# Side-chain swaps in an antibody against a GIY-YIG domain-containing protein

The target is a GIY-YIG domain-containing protein: MAYVYIVECRDKTLYTGWTTDIERRVNQHNKGEGAKYTRARRPVVLKYFEEFDTNREAMKRECEIKKLSRQDKIKLFDYN

The starting antibody Fv, with heavy chain (HC) and light chain (LC) each numbered sequentially: VH: QVQLQESGPGLVKPSQTLSLTCSFSGFSLSQKLIGVGWIRQPSGKGLEWLAYIDFMGEEAYNPSLKSRLTISKDTSKNQVSLKITSVTAADTAVYFCARLQGGRIFYWGQGTLVTVSS VL: DIQMTQSTSSLSASVGDRVTITCRASQRIVDDLAWYQQKPGKAVKLLIYYANRLQSGVPSRFSGSGSGTDYTLTISSLQQEDFATYFCQQEYELIGTFGQGTKLEIK

Predicted starting complex, target first:
């Protein structure tokens, strides 16, 4: 299983990534062992994820989501 | 269908520990993004956030009450518990549990009244 | 901690009226604001999140607006089922605070 995800940083900016283990990755971000962008903006909070069967699918979706505006990313957070 | 139900003692004497349990169905606290928290409402007053616990086991507490609060989960029983120590009349309220997703409340329980009285 | 103020504690209106309820934050909250409806004997309902996003299943007569520190909930044509207490909440902090509520009474 692979995941694309969005975290919200302390400054309320959004960071998109992909991982095979969301819990491990969010913990890495909050320990300052994740991305450079999130290291300076801790703590981060998981806001969104999508699940895929393959790493390639998650990576493709990550690229698509990174091109979205903040407002369009927030539209993804509609869980109902 | 998501449902949450609070259970508690109804009446607690001052200085005792108040224990509340949230039993829920239609979701699991092992699901990503999911959290369960507690909110209270004193009679005729506003809502006050108390604590929550998320799918990773991360706990957050209202800073003004933190020394008196303990939240815990039992994922296999679909339960979250809240303890409030050293209660006073100021702790008399309706207590709600709620399901969070991405830090936002989406579903509330019906609430249970707890009265602190001699 | 961020204080949320609903300056009006109760409001009376008639069916068909346009009603506006206000909420002010003690600092800027970057649109991280939700509105809830509370009725006696019923579960609290989420109406609006991110200041202006309507929750699924909520009637379109409800809308939210505002930015920075000043936010409003509007009911464009009040219905009998809309009498309730309405709360705002900031979601900017991990432990978000609520306004004290506005009770809407139908004349």
């Amino acid at each position: 299983m692979a995941y694309v995800y969005i975290v919200e940083c302390r400054d309320k900016t959004l960071y998109t990534g992909w991982t095979t283990d969301i819990e491990r990755r969010v913990n890495q971000h909050n320990k300052g062992e994740g991305a450079k962008y999130t290291r300076a903006r801790r703590p981060v909070v998981l806001k969104y994820f999508e699940e895929f069967d393959t790493n390639r699918e998650a990576m493709k979706r990550e690229c698509e989501i990174k091109k979205l505006s903040r407002q369009d990313k927030i539209k993804l957070f509609d869980y109902n | 269908q998501v449902q949450l139900q609070e259970s508690g003692p109804g009446l607690v004497k001052p200085s005792q520990t108040l224990s509340l349990t949230c039993s829920f169905s239609g979701f699991s606290l092992s699901q990503k993004l999911i959290g369960v928290g507690w909110i209270r409402q004193p009679s005729g007053k506003g809502l006050e956030w108390l604590a929550y616990i998320d799918f990773m086991g991360e706990e957050a507490y209202n800073p003004s009450l933190k020394s008196r609060l303990t939240i815990s989960k039992d994922t296999s029983k679909n339960q979250v518990s809240l303890k409030i120590t050293s209660v006073t009349a100021a702790d008399t309220a309706v207590y709600f549990c709620a399901r969070l997703q991405g830090g936002r409340i989406f579903y509330w329980g019906q609430g249970t009244l707890v009265t602190v009285s001699s | 901690d961020i204080q949320m103020t609903q300056s009006t504690s109760s409001l009376s209106a008639s069916v068909g009226d346009r009603v506006t309820i206000t909420c002010r934050a003690s600092q800027r909250i970057v649109d991280d604001l939700a509105w809830y409806q509370q009725k006696p004997g019923k579960a609290v309902k989420l109406l609006i999140y991110y200041a202006n996003r309507l929750q699924s299943g909520v009637p379109s007569r409800f809308s939210g607006s505002g930015s920075g520190t000043d936010y409003t909930l509007t009911i464009s044509s009040l219905q009998q089922e809309d009498f309730a207490t309405y709360f705002c909440q900031q979601e900017y902090e991990l432990i978000g605070t609520f306004g004290q509520g506005t009770k809407l009474e139908i004349k």

All structures and binding outcomes here are computed predictions, not measurements.

## The HC loops and their LC neighbours

The starting antibody is the first working design. Design 1 changes HC leucine 33 to methionine and LC arginine 53 to tyrosine. In CDR-H1, Leu33 lies against target strand residues Leu46 to Phe49 and loop residue Tyr79. In CDR-L2, Arg53 hydrogen-bonds to the backbone of target Ile74 and touches Lys75. The pair is predicted to impair binding greatly. No reliable bound structure emerges, so neither swap can be singled out.

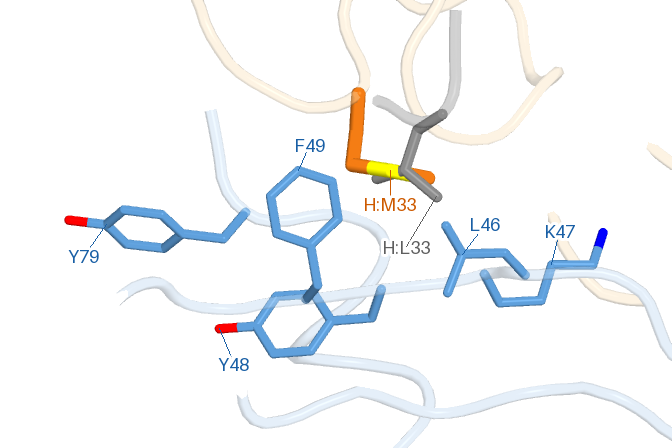
HC leucine 33 to methionine beside target Leu46 to Phe49 and Tyr79, with the old side chain gray, the new one orange and the target blue. In every panel, a dashed line is a polar contact in that particular model; only those that persist from model to model count as bonds in the text.

Design 2 changes HC phenylalanine 55 to leucine and HC tyrosine 107 to asparagine. Phe55, in CDR-H2, rests on target Glu23 and Leu46, while Tyr107, in CDR-H3, hydrogen-bonds to target Asn80. The predicted loss is large, and the antibody's placement becomes uncertain. Either smaller side chain may fall short of its partners.

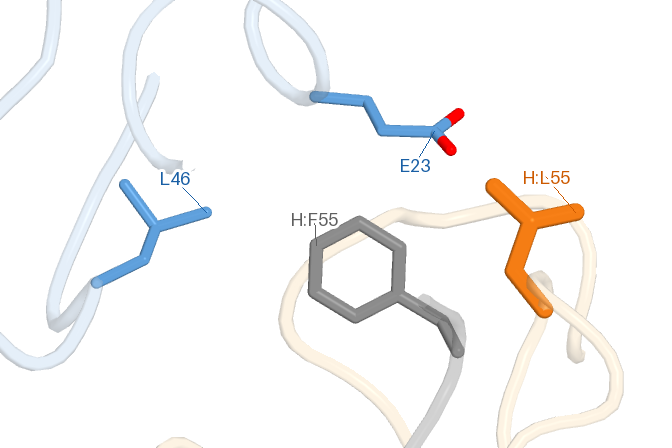
HC phenylalanine 55 to leucine, with target Glu23 and Leu46.

Design 3 swaps HC glycine 102 to asparagine and LC tyrosine 50 to phenylalanine. The backbone of Gly102, in CDR-H3, hydrogen-bonds to target Lys47, and Tyr50, in CDR-L2, contacts target Ile74 and Phe77. This design is predicted to bind much more weakly. Its contacts are unclear, but asparagine could crowd the loop, or the tyrosine hydroxyl could matter.

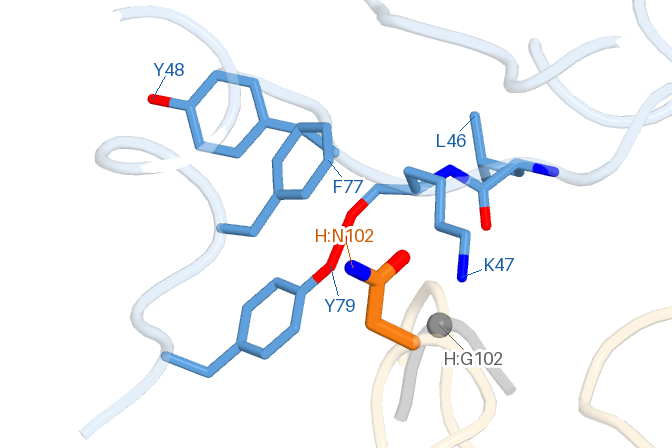
HC glycine 102 to asparagine, overlaid on the working design near target Leu46 to Tyr48, Phe77 and Tyr79.

## The LC rim

Design 4 changes LC serine 56 to isoleucine in CDR-L2 and LC leucine 94 to glycine in CDR-L3. The old residues only graze target Asn80 and Val45, respectively. Predicted binding is essentially unchanged, and the swaps are not kept. Ile56 settles against target Asn80, while Gly94 has no lasting contact. Both positions may matter little, or their effects may cancel.

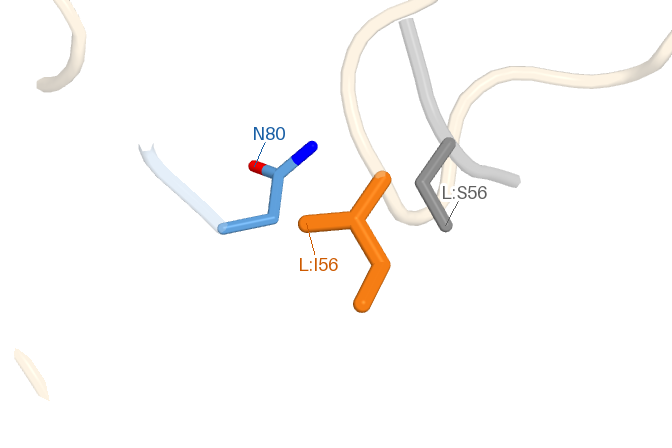
LC serine 56 to isoleucine, with target Asn80.

## Contacts along the target's helices and strands

Design 5 swaps HC methionine 56 to lysine. This CDR-H2 methionine leans on Glu23 and Val26 in a target helix. A large predicted loss follows, with no dependable model of the complex. Lysine might seem a natural partner for glutamate, but the site probably favors an uncharged, hydrophobic chain, since burying a charge beside valine is costly.

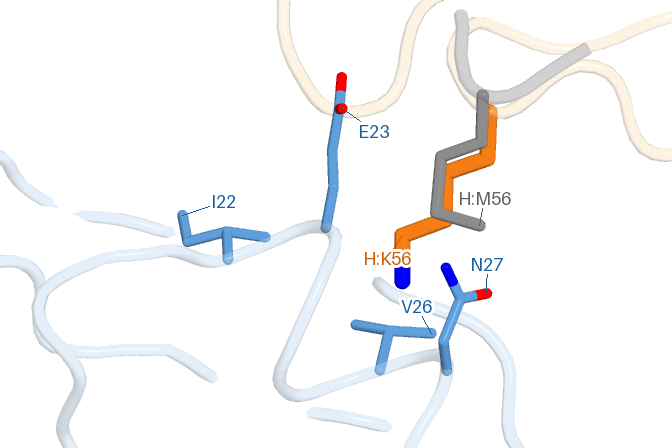
HC methionine 56 to lysine, overlaid on the working design near target Ile22, Glu23, Val26 and Asn27.

Design 6 changes HC lysine 32 to phenylalanine in CDR-H1, where the lysine touches target Tyr3, Ile22 and Phe49. The swap is predicted to impair binding severely and leaves the binding mode unresolved. Hydrophobic neighbours do not guarantee room for a ring: lysine's slender, flexible chain may fit where phenylalanine cannot.

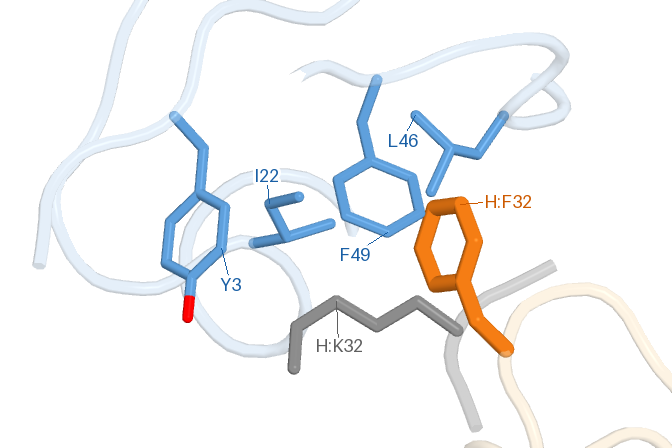
HC lysine 32 to phenylalanine, with target Tyr3, Ile22, Leu46 and Phe49.

Design 7 combines HC phenylalanine 55 to tyrosine with LC arginine 53 to glutamate. Phe55 contacts target Glu23 and Leu46, and Arg53 contacts target Ile74 and Lys75. The design is predicted to bind more weakly. Its structure is uncertain, though glutamate cannot donate arginine's hydrogen bond to the target backbone, and the added hydroxyl may also fit poorly.

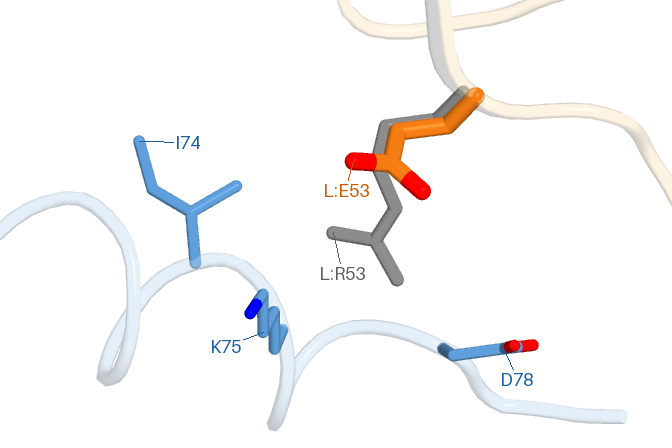
LC arginine 53 to glutamate, overlaid on the working design near target Ile74, Lys75 and Asp78.

Design 8 changes HC leucine 33 to valine and HC glycine 102 to isoleucine. Both old residues meet the target strand around Lys47, one through its side chain and the other through its backbone. The result is a large predicted loss, without a trustworthy bound arrangement. Valine may cover too little of the strand, or isoleucine may push CDR-H3 away.

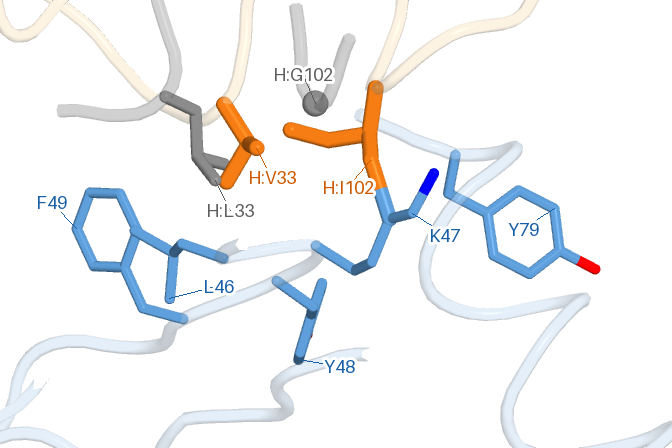
HC leucine 33 to valine and glycine 102 to isoleucine, with target Leu46 to Phe49 and Tyr79.

Design 9 swaps HC phenylalanine 55 to methionine and LC tyrosine 92 to phenylalanine. Phe55 sits on target Glu23 and Leu46. Tyr92, in CDR-L3, lies along target Lys12 and hydrogen-bonds to it through its own backbone. Binding is predicted to be far weaker. That bond needs no tyrosine hydroxyl, and the uncertain structure leaves the cause open.

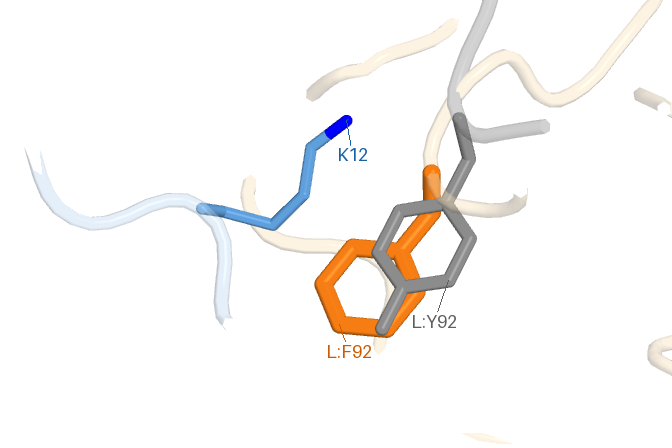
LC tyrosine 92 to phenylalanine, with target Lys12.

Design 10 changes HC lysine 32 to serine and HC phenylalanine 55 to histidine. Between them, the old residues cover target Tyr3, Ile22, Glu23, Leu46 and Phe49. These swaps are predicted to impair binding sharply. No clear binding mode remains, perhaps because smaller polar side chains give up nonpolar contact.

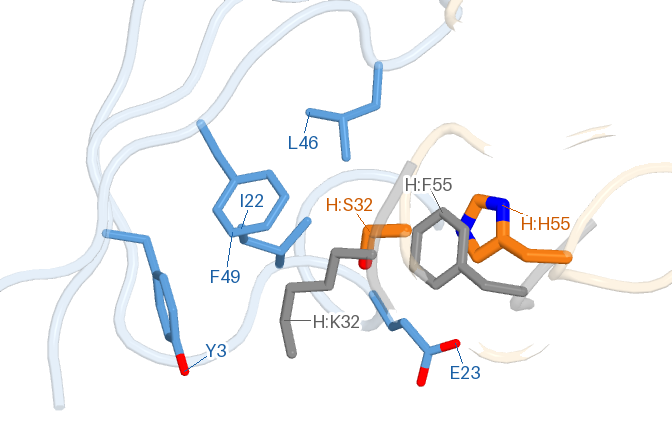
HC lysine 32 to serine and phenylalanine 55 to histidine, with target Tyr3, Ile22, Glu23, Leu46 and Phe49.

Design 11 pairs HC methionine 56 to lysine with LC tyrosine 50 to isoleucine. Met56 touches target Glu23 and Val26, and Tyr50 touches target Ile74 and Phe77. The predicted loss is large and the complex poorly defined. The lysine alone gives such a loss in design 5, so little can be learned about the isoleucine.

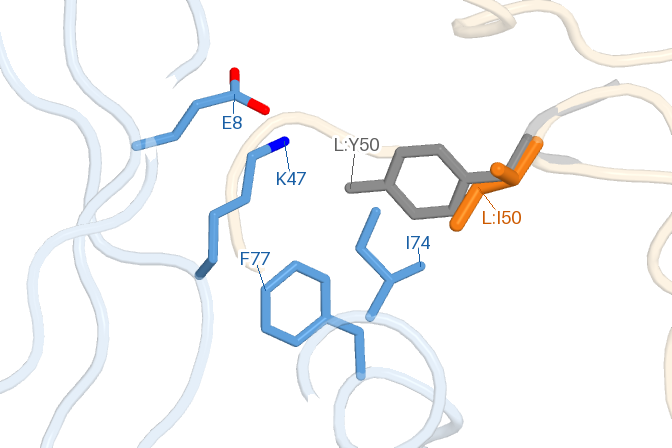
LC tyrosine 50 to isoleucine, overlaid on the working design near target Glu8, Lys47, Ile74 and Phe77.

Design 12 swaps HC phenylalanine 55 to proline, replacing the ring that meets target Glu23 and Leu46. The antibody is predicted to bind far more weakly and cannot be placed reliably. Proline offers less surface and restricts the backbone, either of which could unsettle CDR-H2.

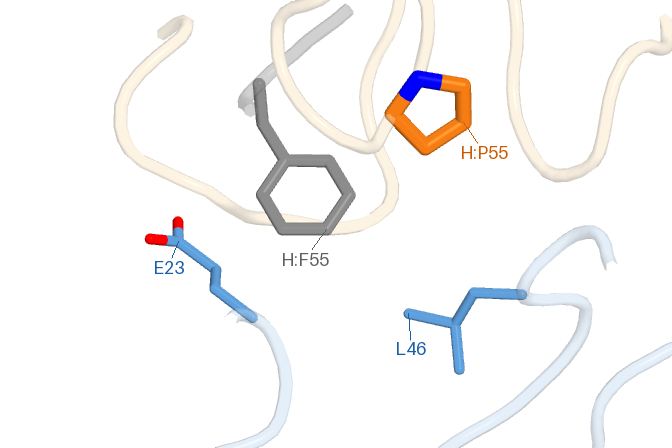
HC phenylalanine 55 to proline, overlaid on the working design near target Glu23 and Leu46.

## CDR-H3, CDR-L2 and the target's tail

Design 13 changes HC glutamine 101 to alanine and LC tyrosine 50 to phenylalanine. Gln101, in CDR-H3, rests on Tyr79 in the target's C-terminal tail, and Tyr50 on target Ile74 and Phe77. A large predicted loss results, with no dependable contacts to inspect. Design 3 shares the LC swap, which casts suspicion on removing the hydroxyl, but neither design isolates it.

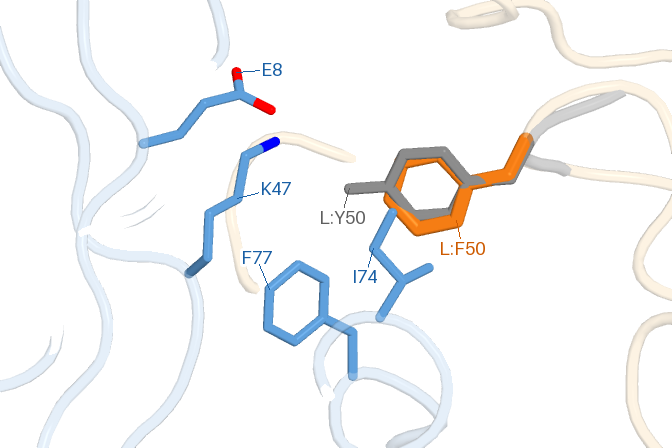
LC tyrosine 50 to phenylalanine, overlaid on the working design near target Glu8, Lys47, Ile74 and Phe77.

Design 14 makes two CDR-L2 swaps, LC arginine 53 to phenylalanine and LC glutamine 55 to phenylalanine. Arg53 hydrogen-bonds to the backbone of target Ile74 and touches Lys75, while Gln55 only brushes target Asn80. The pair is predicted to improve binding, and this becomes the working design.

LC Phe53 lies against target Gln71, Ile74 and Lys75, and LC Phe55 meets target Asp78. Hydrogen bonds also form from HC Gln101 to the backbone of target Phe77, and from the backbone of LC Ser56 to target Asp78. Broader coverage of the helix and tail may outweigh the lost arginine bond, though each ring's share is unknown.

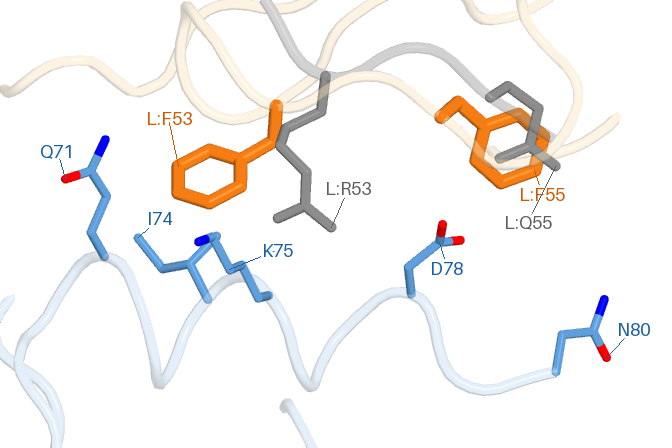
LC arginine 53 and glutamine 55 each to phenylalanine, with target Gln71, Ile74, Lys75, Asp78 and Asn80.

Design 15 changes HC glutamine 101 to lysine and HC phenylalanine 106 to leucine, both in CDR-H3. In the working design, Gln101 bonds to the backbone of target Phe77, and Phe106 only skims target Phe77 and Asp78. The new design is predicted to bind more tightly, so both swaps carry forward.

Lys101 hydrogen-bonds to the backbone of target Asp78. Both new residues contact target Tyr79, as now do HC Arg104, LC Phe55 and framework residue LC Tyr49. In exchange, LC Phe53 leaves target Lys75, and LC Phe55 and Ser56 give up their interactions with target Asp78. The benefit plausibly comes from enclosing the target's tyrosine ring between the two chains.

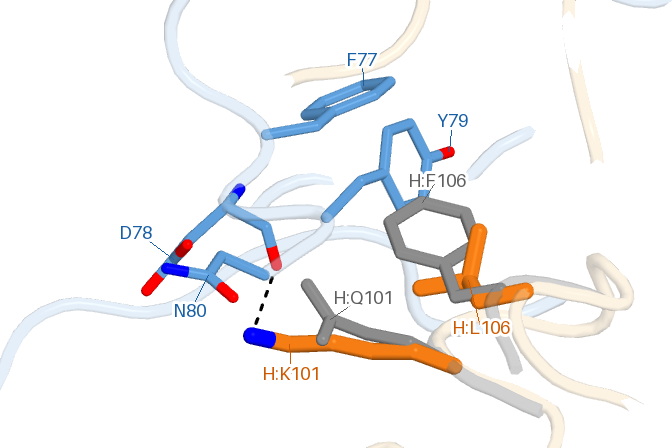
HC glutamine 101 to lysine and phenylalanine 106 to leucine, with target Phe77 to Asn80.

Design 16 swaps LC valine 30 to glutamine and LC phenylalanine 53 to glycine. Val30, in CDR-L1, touches target Lys12, and Phe53 covers target Gln71 and Ile74. The outcome is a predicted loss, and the working design stands. Gln30 only grazes target Lys12 and Arg70, Gly53 makes no stable contact, and LC Tyr50 loses a hydrogen bond to target Glu8. Reduced packing at either swapped position could be responsible.

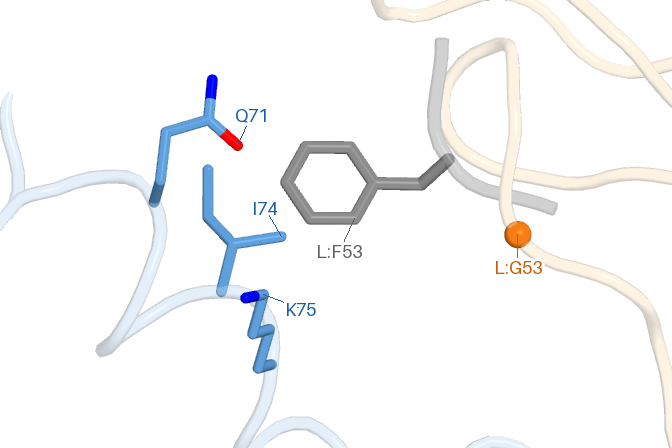
LC phenylalanine 53 to glycine, with target Gln71, Ile74 and Lys75.

Design 17 changes HC leucine 106 to valine, where the leucine sits against target Tyr79. This swap is predicted to improve binding greatly and joins the working design. Valine keeps the Tyr79 contact, while HC Arg99 gains hydrogen bonds to the backbone of target Tyr79 and Asn80, and HC Lys101 gains one to the backbone of target Asn80. Here a single swap earns the credit. The shorter side chain probably lets the tail settle within reach of its CDR-H3 neighbours.

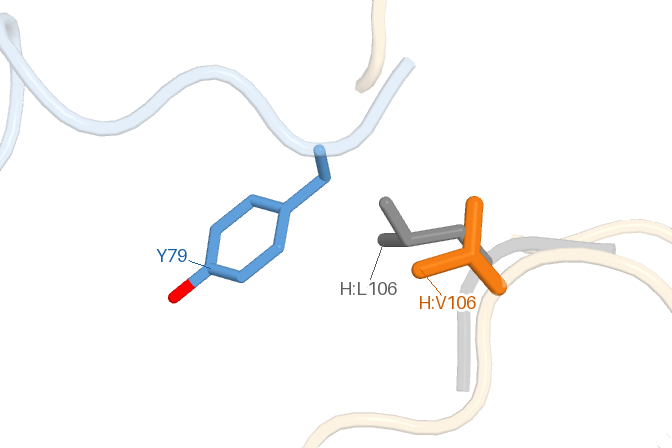
HC leucine 106 to valine, with target Tyr79.

## CDR-H1 and CDR-L1

Design 18 changes HC leucine 33 to phenylalanine and LC valine 30 to tyrosine. Leu33 lies along target Leu46 to Phe49, and Val30 touches target Lys12. This design is predicted to bind much more weakly, and neither swap is kept.

Phe33 retains the strand contacts, Tyr30 meets target Asp11 and Lys12, and LC Asp32 and Tyr50 gain packing against target Lys12 and Tyr79, respectively. However, HC Lys32 loses target Tyr3 and Ile22, and HC Phe55 loses target Glu23. The bulkier Phe33 may lever its neighbours off the target, although the LC swap could contribute.

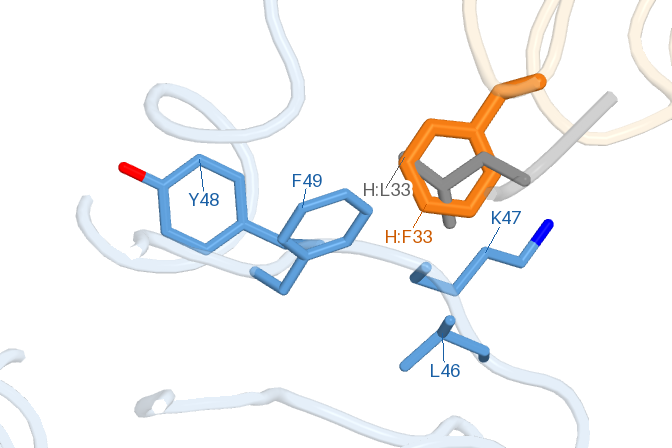
HC leucine 33 to phenylalanine, with target Leu46 to Phe49.

## The whole interface

Design 17 ranks best overall and is predicted to bind far more tightly than the start. It carries LC Phe53, LC Phe55, HC Lys101 and HC Val106.

Its sequence: VH: QVQLQESGPGLVKPSQTLSLTCSFSGFSLSQKLIGVGWIRQPSGKGLEWLAYIDFMGEEAYNPSLKSRLTISKDTSKNQVSLKITSVTAADTAVYFCARLKGGRIVYWGQGTLVTVSS VL: DIQMTQSTSSLSASVGDRVTITCRASQRIVDDLAWYQQKPGKAVKLLIYYANFLFSGVPSRFSGSGSGTDYTLTISSLQQEDFATYFCQQEYELIGTFGQGTKLEIK

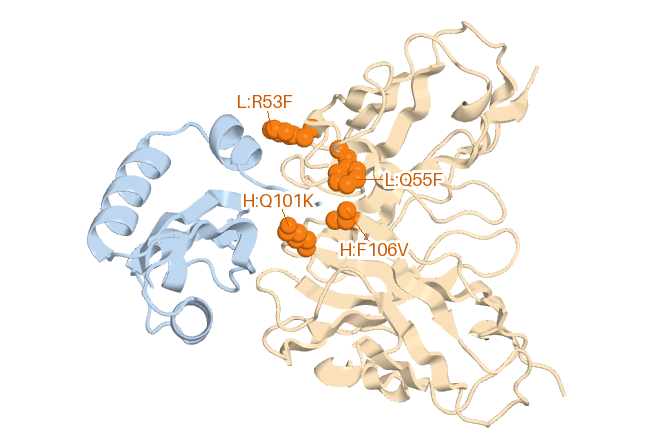
The whole final complex, with the target pale blue, the antibody pale orange and side chains that differ from the start as orange spheres.

The predictions favor a binder that surrounds target Tyr79 and hydrogen-bonds to the backbone from Asp78 to Asn80. That means a compact hydrophobic residue at HC 106, with valine preferred to leucine, beside long hydrogen-bond donors such as HC Arg99 and Lys101. Phenylalanines at LC 53 and 55 are favored as a pair, one on the target helix at Gln71 and Ile74 and the other on target Tyr79.

Elsewhere, they favor keeping slender HC Lys32 against target Tyr3, Ile22 and Phe49, hydrophobic HC Met56 against target Val26, and aromatic HC Phe55 against target Glu23 and Leu46. Mid-sized HC Leu33 and tiny HC Gly102 on the target strand, and LC Tyr50 beside target Ile74 and Phe77, also appear worth keeping, though that evidence comes only from paired swaps.

The clearest predicted liabilities are phenylalanine at HC 32, proline at HC 55 and lysine at HC 56. Added bulk also deserves caution wherever its new contacts come at the expense of those made by CDR-H1 and CDR-H2.